User: What surface does this antibody Fv cover on its target, small ribosomal subunit protein bS6 from Coprothermobacter?

Target: MNRKYELMVIYRAEDDNGYQEGNDWVTEKVQSYQGQVTKLDPWGLRRLAYPIEKRTQAYYSVFQIELPVENLDEFSQDLKVDERILRFMITRGE

Starting design: VH: EVQLVQSGAEVKKPGASVKVSCKASGYTSAFYIIYWVRQAPGQGLEWIGEIIPVVNAPNFNEKFKSRATLTVDTSTSTAYLELSSLRSEDTAVYYCARRSVHIYWGQGTLVTVSS VL: DIQMTQSPSSLSASVGDRVTITCKASQNVSSGLAWFQQKPGKAPKGLIRSASDLQSGVPSRFSGSGSGTDFTLTISSLQPEDFATYYCQQYFYTPRTFGQGTKVEIK

In silico complex, binder last:
């Protein structure tokens, strides 16, 4: 059963190309778990609240996704281990 | 529907501070940015700064960074802009806006700085 | 800082006209661009985000296009209630920056 989620991703990308590759990777990852991205809001480059890995700024995106509930944990694990992802947060949407 | 209600108009003297509130109501996304934007009389829109409440992460236009403070009280869904050391050129309508899937604006708060 | 330049600064048009407003960024801002409408004495109103995503409740005569540095807002058939000033805003980088605005006057 597909459920709606909101996903905020902060990337390690160092430039706009890396950011685009990160967004594409997340989109493809959602699809590989039988989901779809319904909205992508590129928040772009902004300063972090505190340094992470000595970074003071990073690229942000917010995704609205639909994903089978049984696939969420594996999807989340794939984000946790991937080198593109600095931080992410997932919460259930409507 | 998201509604943003701002505090009322303020008249201040140069050197004073002002604190504008922006209360949100209605259903909202988990991840959003609260912008603060001002508009001087007859002028365009100027971004003061923003905050992401979920990570409490303010970012500022360098022009305002030394004088502006952005905070959020998540228990009351209220954001605040405090601007100190006011000058006559700070006279403007100050808007909050909430950016998520949709972009909603508050009604504006006129701040008049005069001697 | 990224400059956003709108063209034209103002225009006069008749009801039913197709109106096109352009917004040019001084650097690539990807699709991180929004359009707002502001009527005199009122707060701005969101029209479009992510360059082309129409906000809910906005009439379908409004559309946005573009990516990178060149963006367009189109009103396919101008209505009397579309008299307003229109702003673009890039939100791909901080500081977030607005265009200077385009005033649309109805003849």
């Amino acid at each position: 059963m597909n459920r709606k989620y909101e996903l905020m991703v902060i990337y390690r990308a160092e430039d706009d190309n890396g950011y685009q590759e990160g967004n594409d990777w997340v989109t493809e990852k959602v699809q590989s778990y039988q989901g779809q991205v319904t909205k992508l809001d590129p928040w772009g480059l902004r300063r972090l609240a505190y340094p992470i890995e000595k970074r003071t700024q990073a690229y942000y995106s917010v995704f609205q996704i639909e994903l089978p509930v049984e696939n969420l944990d594996e999807f989340s694990q794939d984000l946790k281990v991937d080198e593109r992802i600095l931080r992410f947060m997932i919460t259930r949407g409507e | 529907e998201v509604q943003l209600v701002q505090s009322g108009a303020e008249v201040k003297k140069p050197g004073a501070s002002v604190k504008v509130s922006c209360k949100a109501s209605g259903y909202t996304s988990a991840f959003y940015i609260i912008y603060w934007v001002r508009q001087a009389p007859g002028q365009g829109l100027e971004w003061i700064g923003e905050i992401i409440p979920v990570v409490n992460a303010p970012n500022f236009n360098e022009k305002f960074k030394s004088r502006a403070t952005l905070t959020v009280d998540t228990s009351t869904s209220t954001a605040y802009l405090e601007l100190s050391s006011l000058r006559s050129e700070d006279t403007a309508v100050y808007y909050c806006a909430r950016r998520s899937v949709h972009i909603y604006w508050g009604q504006g708060t006129l701040v008049t700085v005069s001697s | 800082d990224i400059q956003m330049t709108q063209s034209p600064s103002s225009l006069s048009a008749s009801v039913g006209d197709r109106v096109t407003i352009t917004c040019k960024a001084s650097q690539n801002v990807s699709s991180g661009l929004a359009w707002f409408q502001q009527k005199p004495g009122k707060a701005p109103k969101g029209l479009i985000r992510s360059a082309s995503d129409l906000q809910s409740g906005v009439p379908s005569r409004f559309s946005g296009s573009g990516s990178g540095t060149d963006f367009t807002l189109t009103i396919s058939s101008l209505q009397p209630e579309d008299f307003a000033t229109y702003y673009c805003q890039q939100y791909f980088y901080t500081p977030r920056t607005f265009g200077q605005g385009t005033k649309v006057e109805i003849k």

Expert: It lies mostly across beta strands, where the target's Met8, Trp43, Val62 and Met89 offer hydrophobic surface and Asp41 and Arg46 supply charge. It also reaches a helix bearing Asp16 and Tyr19. Numbering runs sequentially along each chain, not by an antibody scheme.

All structures and outcomes here are model predictions rather than measurements. Each variant is compared with the incumbent, the best design so far.

User: Is heavy-chain asparagine 59 to tryptophan, together with heavy-chain arginine 99 to methionine, beneficial, detrimental or neutral?

Expert: Neutral, by prediction, so the starting design stays. Asn59 in CDR-H2 rests against the target's Arg46 and Arg47 and hydrogen bonds to the Arg47 backbone; tryptophan keeps only the packing against Arg47. In CDR-H3, methionine gives up Arg99's salt bridge to target Asp41 and just grazes Trp43. These polar links may be dispensable, though the pairing could hide offsetting effects.

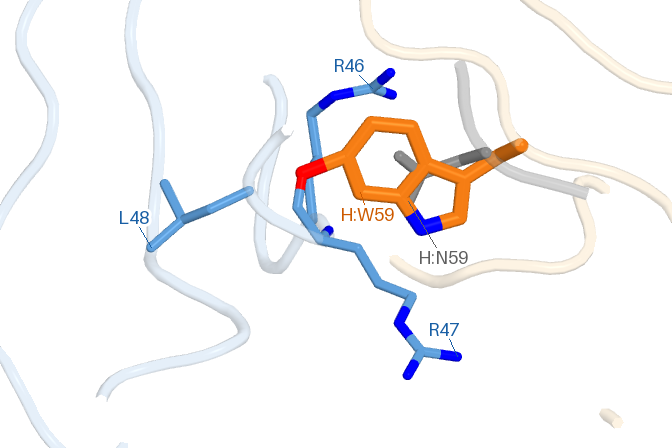
Heavy-chain asparagine 59 to tryptophan beside target Arg46, Arg47 and Leu48, with the old side chain gray, the new one orange and target residues blue. Only one of the repeated predictions is pictured each time, with dashes for its possible hydrogen bonds; the description keeps to bonds found in a majority of the models.

User: How would you describe the impact of light-chain threonine 94 to isoleucine?

Expert: Positive, the prediction says, and this variant becomes the incumbent. Thr94 in CDR-L3 lies against target Arg46, whereas isoleucine only brushes Leu45 and Arg46. The contacts don't explain the gain. A nonpolar side chain might suit the neighboring leucine and the arginine's hydrocarbon stem, but that is conjecture.

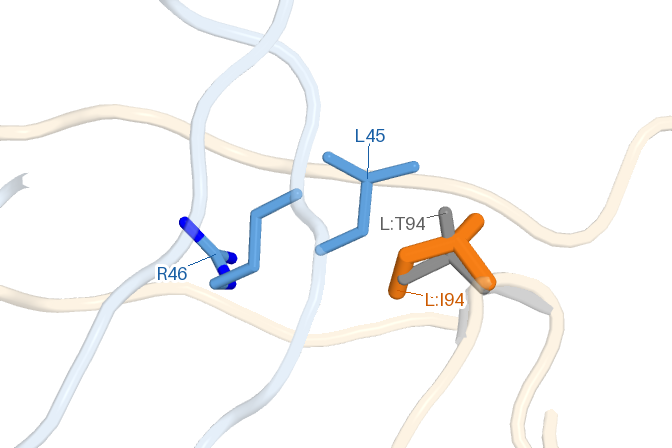
Light-chain threonine 94 to isoleucine, with target Leu45 and Arg46.

User: Is light-chain serine 30 to leucine predicted to make this a weaker binder?

Expert: No, predicted binding is unchanged, and the incumbent stays. Ser30 in CDR-L1 skims the target's Asp16 and Gln20, while the larger leucine settles against Tyr19 and Gln20. Meanwhile, light-chain Arg96 loses its hydrogen bond to the backbone of target Trp43. Added packing here brings no net advantage.

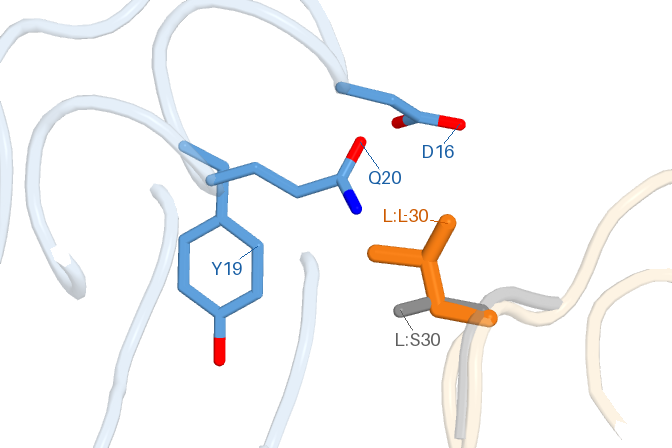
Light-chain serine 30 to leucine, with target Asp16, Tyr19 and Gln20.

User: Would the variant with light-chain phenylalanine 92 to arginine be expected to bind less well than the incumbent?

Expert: Yes, weaker binding is predicted, so the swap is dropped. Phe92 in CDR-L3 nestles among the target's Asp16, Tyr19, Gly44 and Tyr59, and its backbone hydrogen bonds to that of Leu45. Arginine keeps that bond and the Tyr19 contact and forms a salt bridge with Asp16, but loses Gly44 and Tyr59. A flat ring probably fills this tyrosine-lined spot in a way that a flexible, charged chain cannot.

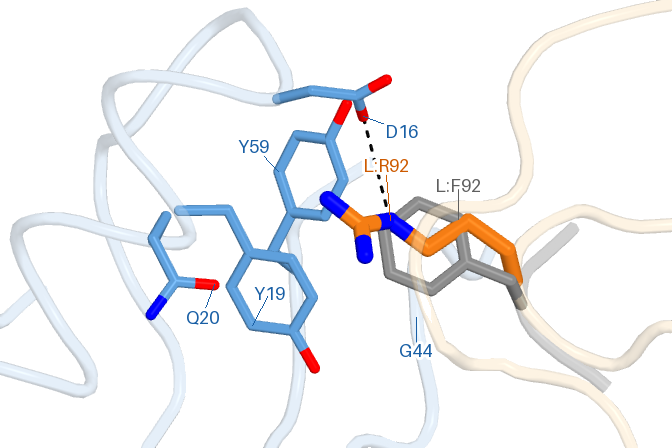
Light-chain phenylalanine 92 to arginine, with target Asp16, Tyr19, Gln20, Gly44 and Tyr59.

User: Does heavy-chain asparagine 56 to methionine represent an improvement?

Expert: No; modelled binding is neither better nor worse, and asparagine stays. Both side chains only graze target Ala49 from CDR-H2, so the hydrophobic methionine seems to have little to bury itself against. A hydrogen bond appears elsewhere, between light-chain Ser50 and target Asp41, without changing the outcome.

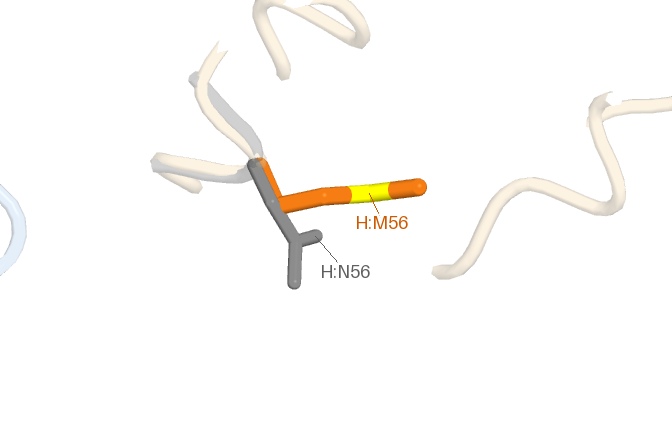
Heavy-chain asparagine 56 to methionine, with no target residue near enough to be drawn.

User: Is the antibody predicted to bind better with heavy-chain arginine 99 to asparagine?

Expert: No, it is predicted to bind about the same, and the incumbent holds. The shorter, uncharged asparagine loses the salt bridge to target Asp41, making only glancing contact there and at Trp43. Heavy-chain Ser29 also loses a hydrogen bond to target Glu6. As the methionine variant suggested, position 99 does not appear to need a positive charge.

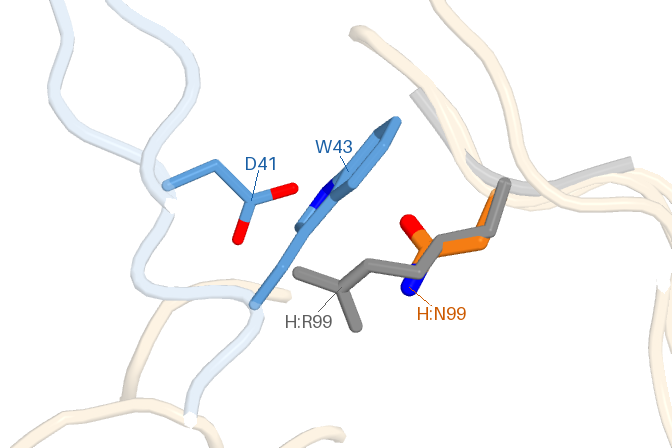
Heavy-chain arginine 99 to asparagine, with target Asp41 and Trp43.

User: Choose one label for heavy-chain isoleucine 33 to tyrosine: beneficial, detrimental or neutral.

Expert: Detrimental, as modelled, so isoleucine is kept. Ile33 in CDR-H1 presses against target Trp43. Tyrosine does too, but heavy-chain Asn59 loses its packing against target Arg46. Pairing two aromatic rings can be favorable, yet here the bulkier, hydroxyl-tipped residue may disturb the surrounding fit.

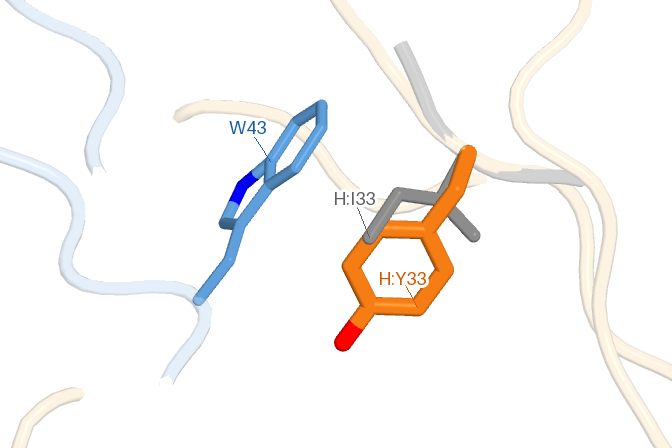
Heavy-chain isoleucine 33 to tyrosine, with target Trp43.

User: What impact does light-chain arginine 96 to glutamine have?

Expert: A positive one is predicted, making this the new incumbent. Arg96 in CDR-L3 hydrogen bonds to the backbone of target Trp43, but places its positive charge near target Arg46. Glutamine loses the bond and only brushes Arg46. Relief of that repulsion plausibly outweighs the loss.

The wider interface shifts too. Light-chain Ser50 gains a hydrogen bond to target Asp41, light-chain Tyr91 gains one through its backbone to Arg46, and heavy-chain Val54 meets Met8. On the heavy chain, Phe31 leaves target Thr91, Ile52 leaves Tyr60, and Ala57 loses its backbone bond to Arg46.

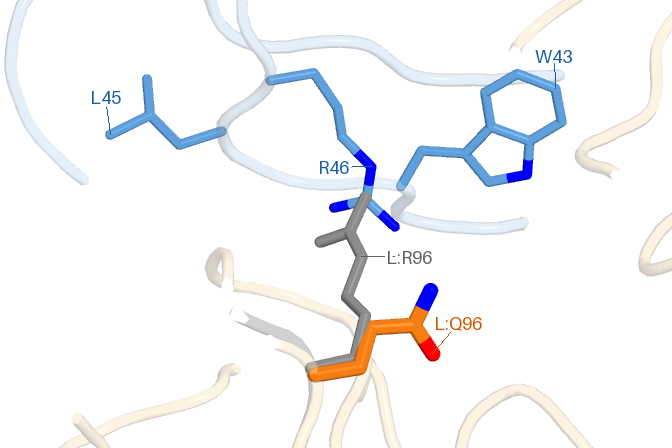
Light-chain arginine 96 to glutamine, with target Trp43, Leu45 and Arg46.

User: Does heavy-chain valine 55 to leucine weaken predicted binding?

Expert: No, computed binding is unchanged, and valine remains. Val55 in CDR-H2 lightly touches the target's Met8, Ala49, Tyr60 and Met89. The longer leucine sits firmly against Tyr60, but neighboring heavy-chain Val54 loses Met8, so one hydrophobic contact may simply replace another.

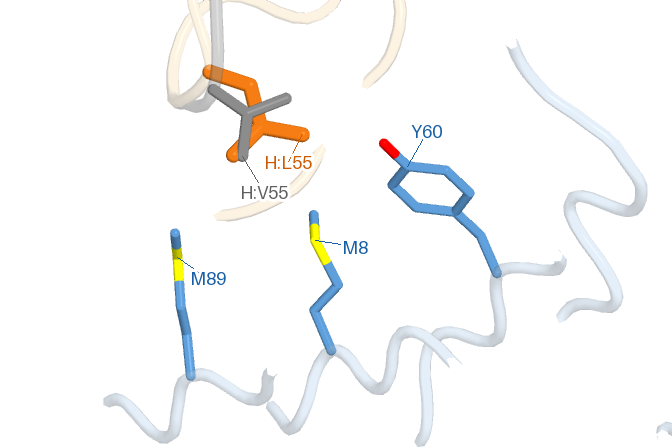
Heavy-chain valine 55 to leucine, with target Met8, Tyr60 and Met89.

User: Would the variant with heavy-chain tyrosine 32 to phenylalanine be expected to bind less well than the incumbent?

Expert: No, comparable binding is expected, and the incumbent is retained. With or without its hydroxyl, this CDR-H1 ring makes only marginal contact with target Trp43. The hydroxyl has no hydrogen-bond partner on the target, which probably explains why removing it costs nothing evident.

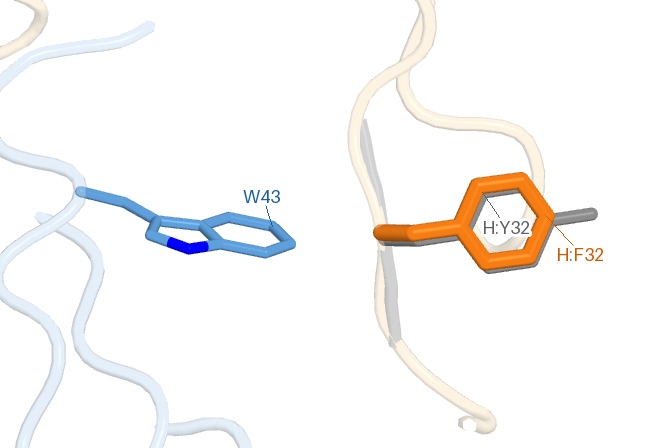
Heavy-chain tyrosine 32 to phenylalanine, with target Trp43.

User: Is light-chain arginine 49 to valine an improvement?

Expert: No; it is predicted to be neither better nor worse, so arginine stays. This framework residue lies against target Asp41 and forms a salt bridge with it, but also sits near the positive Lys39. Valine makes no lasting contact with the target, while heavy-chain Val101 now reaches Lys39. Removing an attraction and a repulsion together may roughly cancel out.

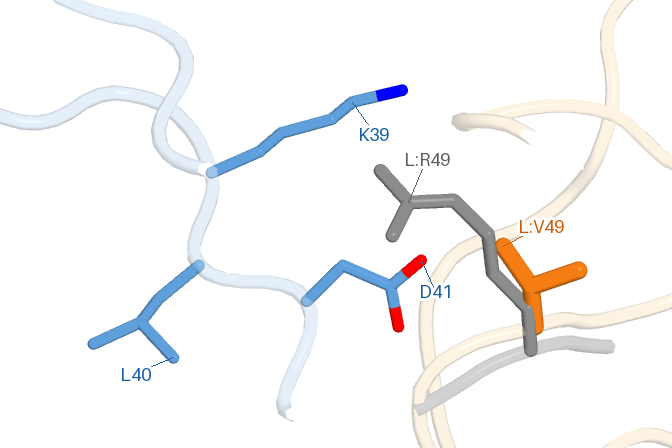
Light-chain arginine 49 to valine, with target Lys39, Leu40 and Asp41.

User: Is predicted binding better with heavy-chain valine 55 to aspartate plus light-chain serine 31 to arginine?

Expert: No, about the same in the model, and neither swap is kept. Aspartate replaces valine's light contacts with packing and a hydrogen bond to target Tyr60. Burying a carboxylate near methionines could offset that bond. In CDR-L1, arginine only skims target Pro42, as serine does. The individual effects cannot be separated.

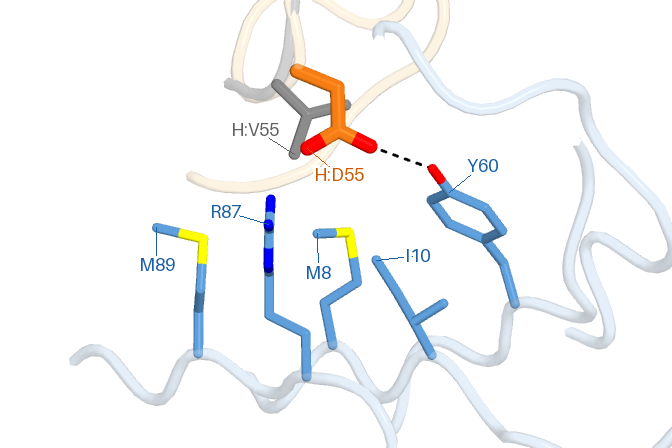
Heavy-chain valine 55 to aspartate, with target Met8, Ile10, Tyr60, Arg87 and Met89.

User: Which label fits heavy-chain tyrosine 32 to isoleucine: beneficial, detrimental or neutral?

Expert: Neutral is the prediction, leaving the incumbent in place. Isoleucine grazes target Trp43 just as tyrosine does. Heavy-chain Phe31 regains target Thr91, while heavy-chain Glu50 loses packing against Arg46. Taken with the phenylalanine variant, this suggests position 32 needs neither the hydroxyl nor the ring.

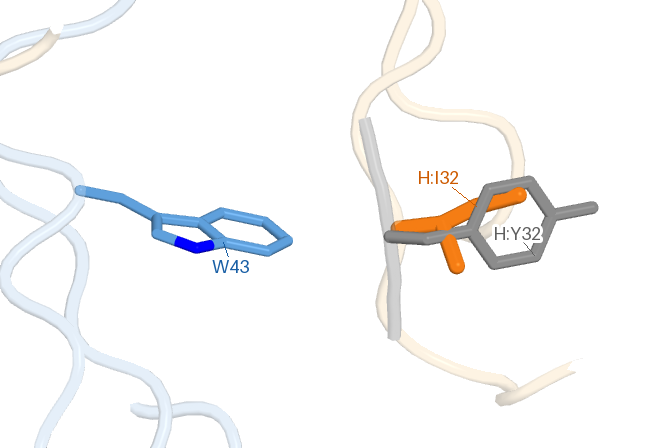
Heavy-chain tyrosine 32 to isoleucine, with target Trp43.

User: How would you describe the impact of heavy-chain arginine 99 to histidine with light-chain serine 31 to lysine?

Expert: Positive, by prediction, and both swaps pass into the new incumbent. Histidine exchanges the salt bridge to target Asp41 for a hydrogen bond. Lysine, like serine, scarcely reaches target Pro42, and heavy-chain Glu50 loses packing against Arg46.

A compact hydrogen-bonding ring may suit Asp41, which already has light-chain Arg49 as a charged partner. But neither swap is tested alone, so neither can take the credit.

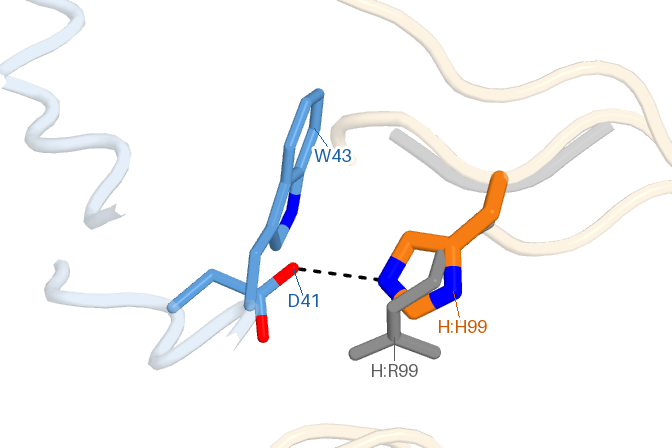
Heavy-chain arginine 99 to histidine, with target Asp41 and Trp43.

User: Is light-chain arginine 49 to lysine expected to make it a weaker binder?

Expert: No, modelled binding is unchanged, so the incumbent stands. Lysine preserves the packing and salt bridge with target Asp41 and avoids the close approach to Lys39, although heavy-chain Val101 loses target Gln64. Since valine is also tolerated at position 49, this salt bridge looks optional.

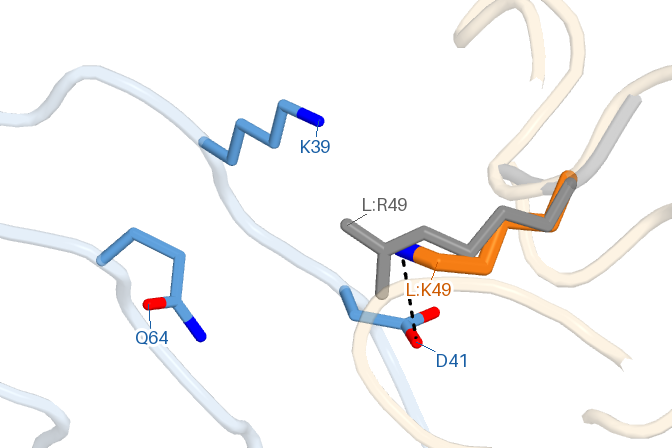
Light-chain arginine 49 to lysine, with target Lys39, Asp41 and Gln64.

User: Would poorer binding be expected from heavy-chain isoleucine 52 to valine?

Expert: No, comparable binding is predicted, and isoleucine stays. Both branched hydrophobic side chains lean on target Trp43 from CDR-H2. Valine is one carbon smaller but apparently still supplies the contact that matters.

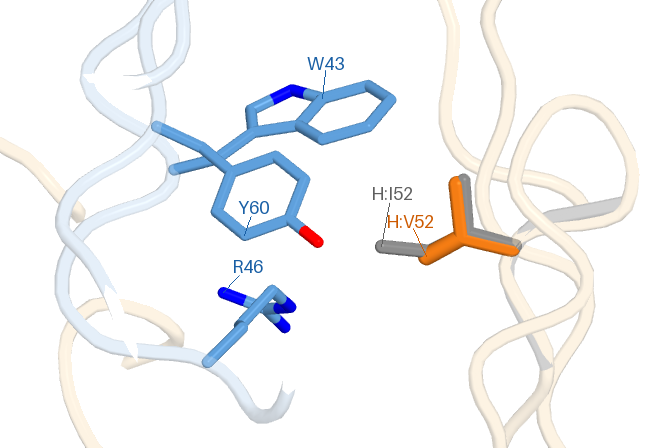
Heavy-chain isoleucine 52 to valine, with target Trp43, Arg46 and Tyr60.

User: Does heavy-chain alanine 30 to asparagine improve modelled binding?

Expert: No; predicted binding is neither better nor worse, and the swap is not kept. Ala30 in CDR-H1 lightly touches the target's Glu6 and Thr91. Asparagine fits more closely against Thr91, but its amide gains no hydrogen bond to the target, which may be why the extra size brings nothing.

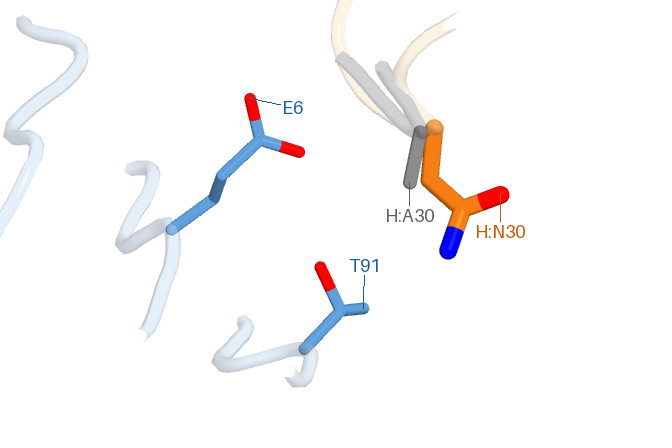
Heavy-chain alanine 30 to asparagine, with target Glu6 and Thr91.

User: Which design is best overall?

Expert: The one combining light-chain threonine 94 to isoleucine, arginine 96 to glutamine and serine 31 to lysine with heavy-chain arginine 99 to histidine. It is predicted to bind far better than the starting design, and its interface is modelled with confidence.

Final design: VH: EVQLVQSGAEVKKPGASVKVSCKASGYTSAFYIIYWVRQAPGQGLEWIGEIIPVVNAPNFNEKFKSRATLTVDTSTSTAYLELSSLRSEDTAVYYCARHSVHIYWGQGTLVTVSS VL: DIQMTQSPSSLSASVGDRVTITCKASQNVSKGLAWFQQKPGKAPKGLIRSASDLQSGVPSRFSGSGSGTDFTLTISSLQPEDFATYYCQQYFYIPQTFGQGTKVEIK

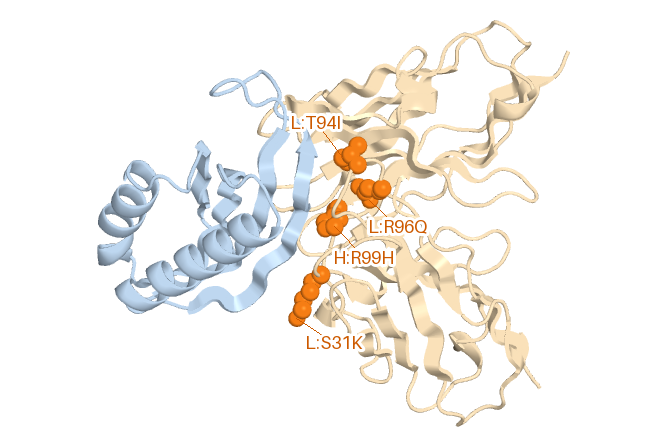
The whole final complex, with the target pale blue, the binder pale orange and side chains that differ from the start shown as orange spheres.

User: So what does this target want from a binder?

Expert: The predictions favor hydrophobic coverage with well-placed polar partners. Light-chain position 92 suits an aromatic ring against target Tyr19, Gly44 and Tyr59. Target Trp43 suits compact, branched side chains: isoleucine at heavy-chain 33, and isoleucine or valine at heavy-chain 52. Heavy-chain Phe31 and Val54 cover target Met8 and Met89, though neither is varied here.

Around target Arg46, the favored arrangement is an uncharged glutamine at light-chain 96 and isoleucine at light-chain 94, alongside a salt bridge from the untested heavy-chain Glu50. Target Asp41 takes hydrogen bonds from light-chain Ser50 and Tyr91 and heavy-chain His99, the last favored in combination with light-chain Lys31. Either salt bridge to Asp41 can be given up individually without a predicted penalty.

The predictions argue against arginine at light-chain 96, beside the target's own arginine, against trading the ring at light-chain 92 for a salt bridge, and against tyrosine at heavy-chain 33. The swaps tried at lightly touching positions, heavy-chain 30, 32, 55 and 56 and light-chain 30, bring no predicted gain, even when they add contact.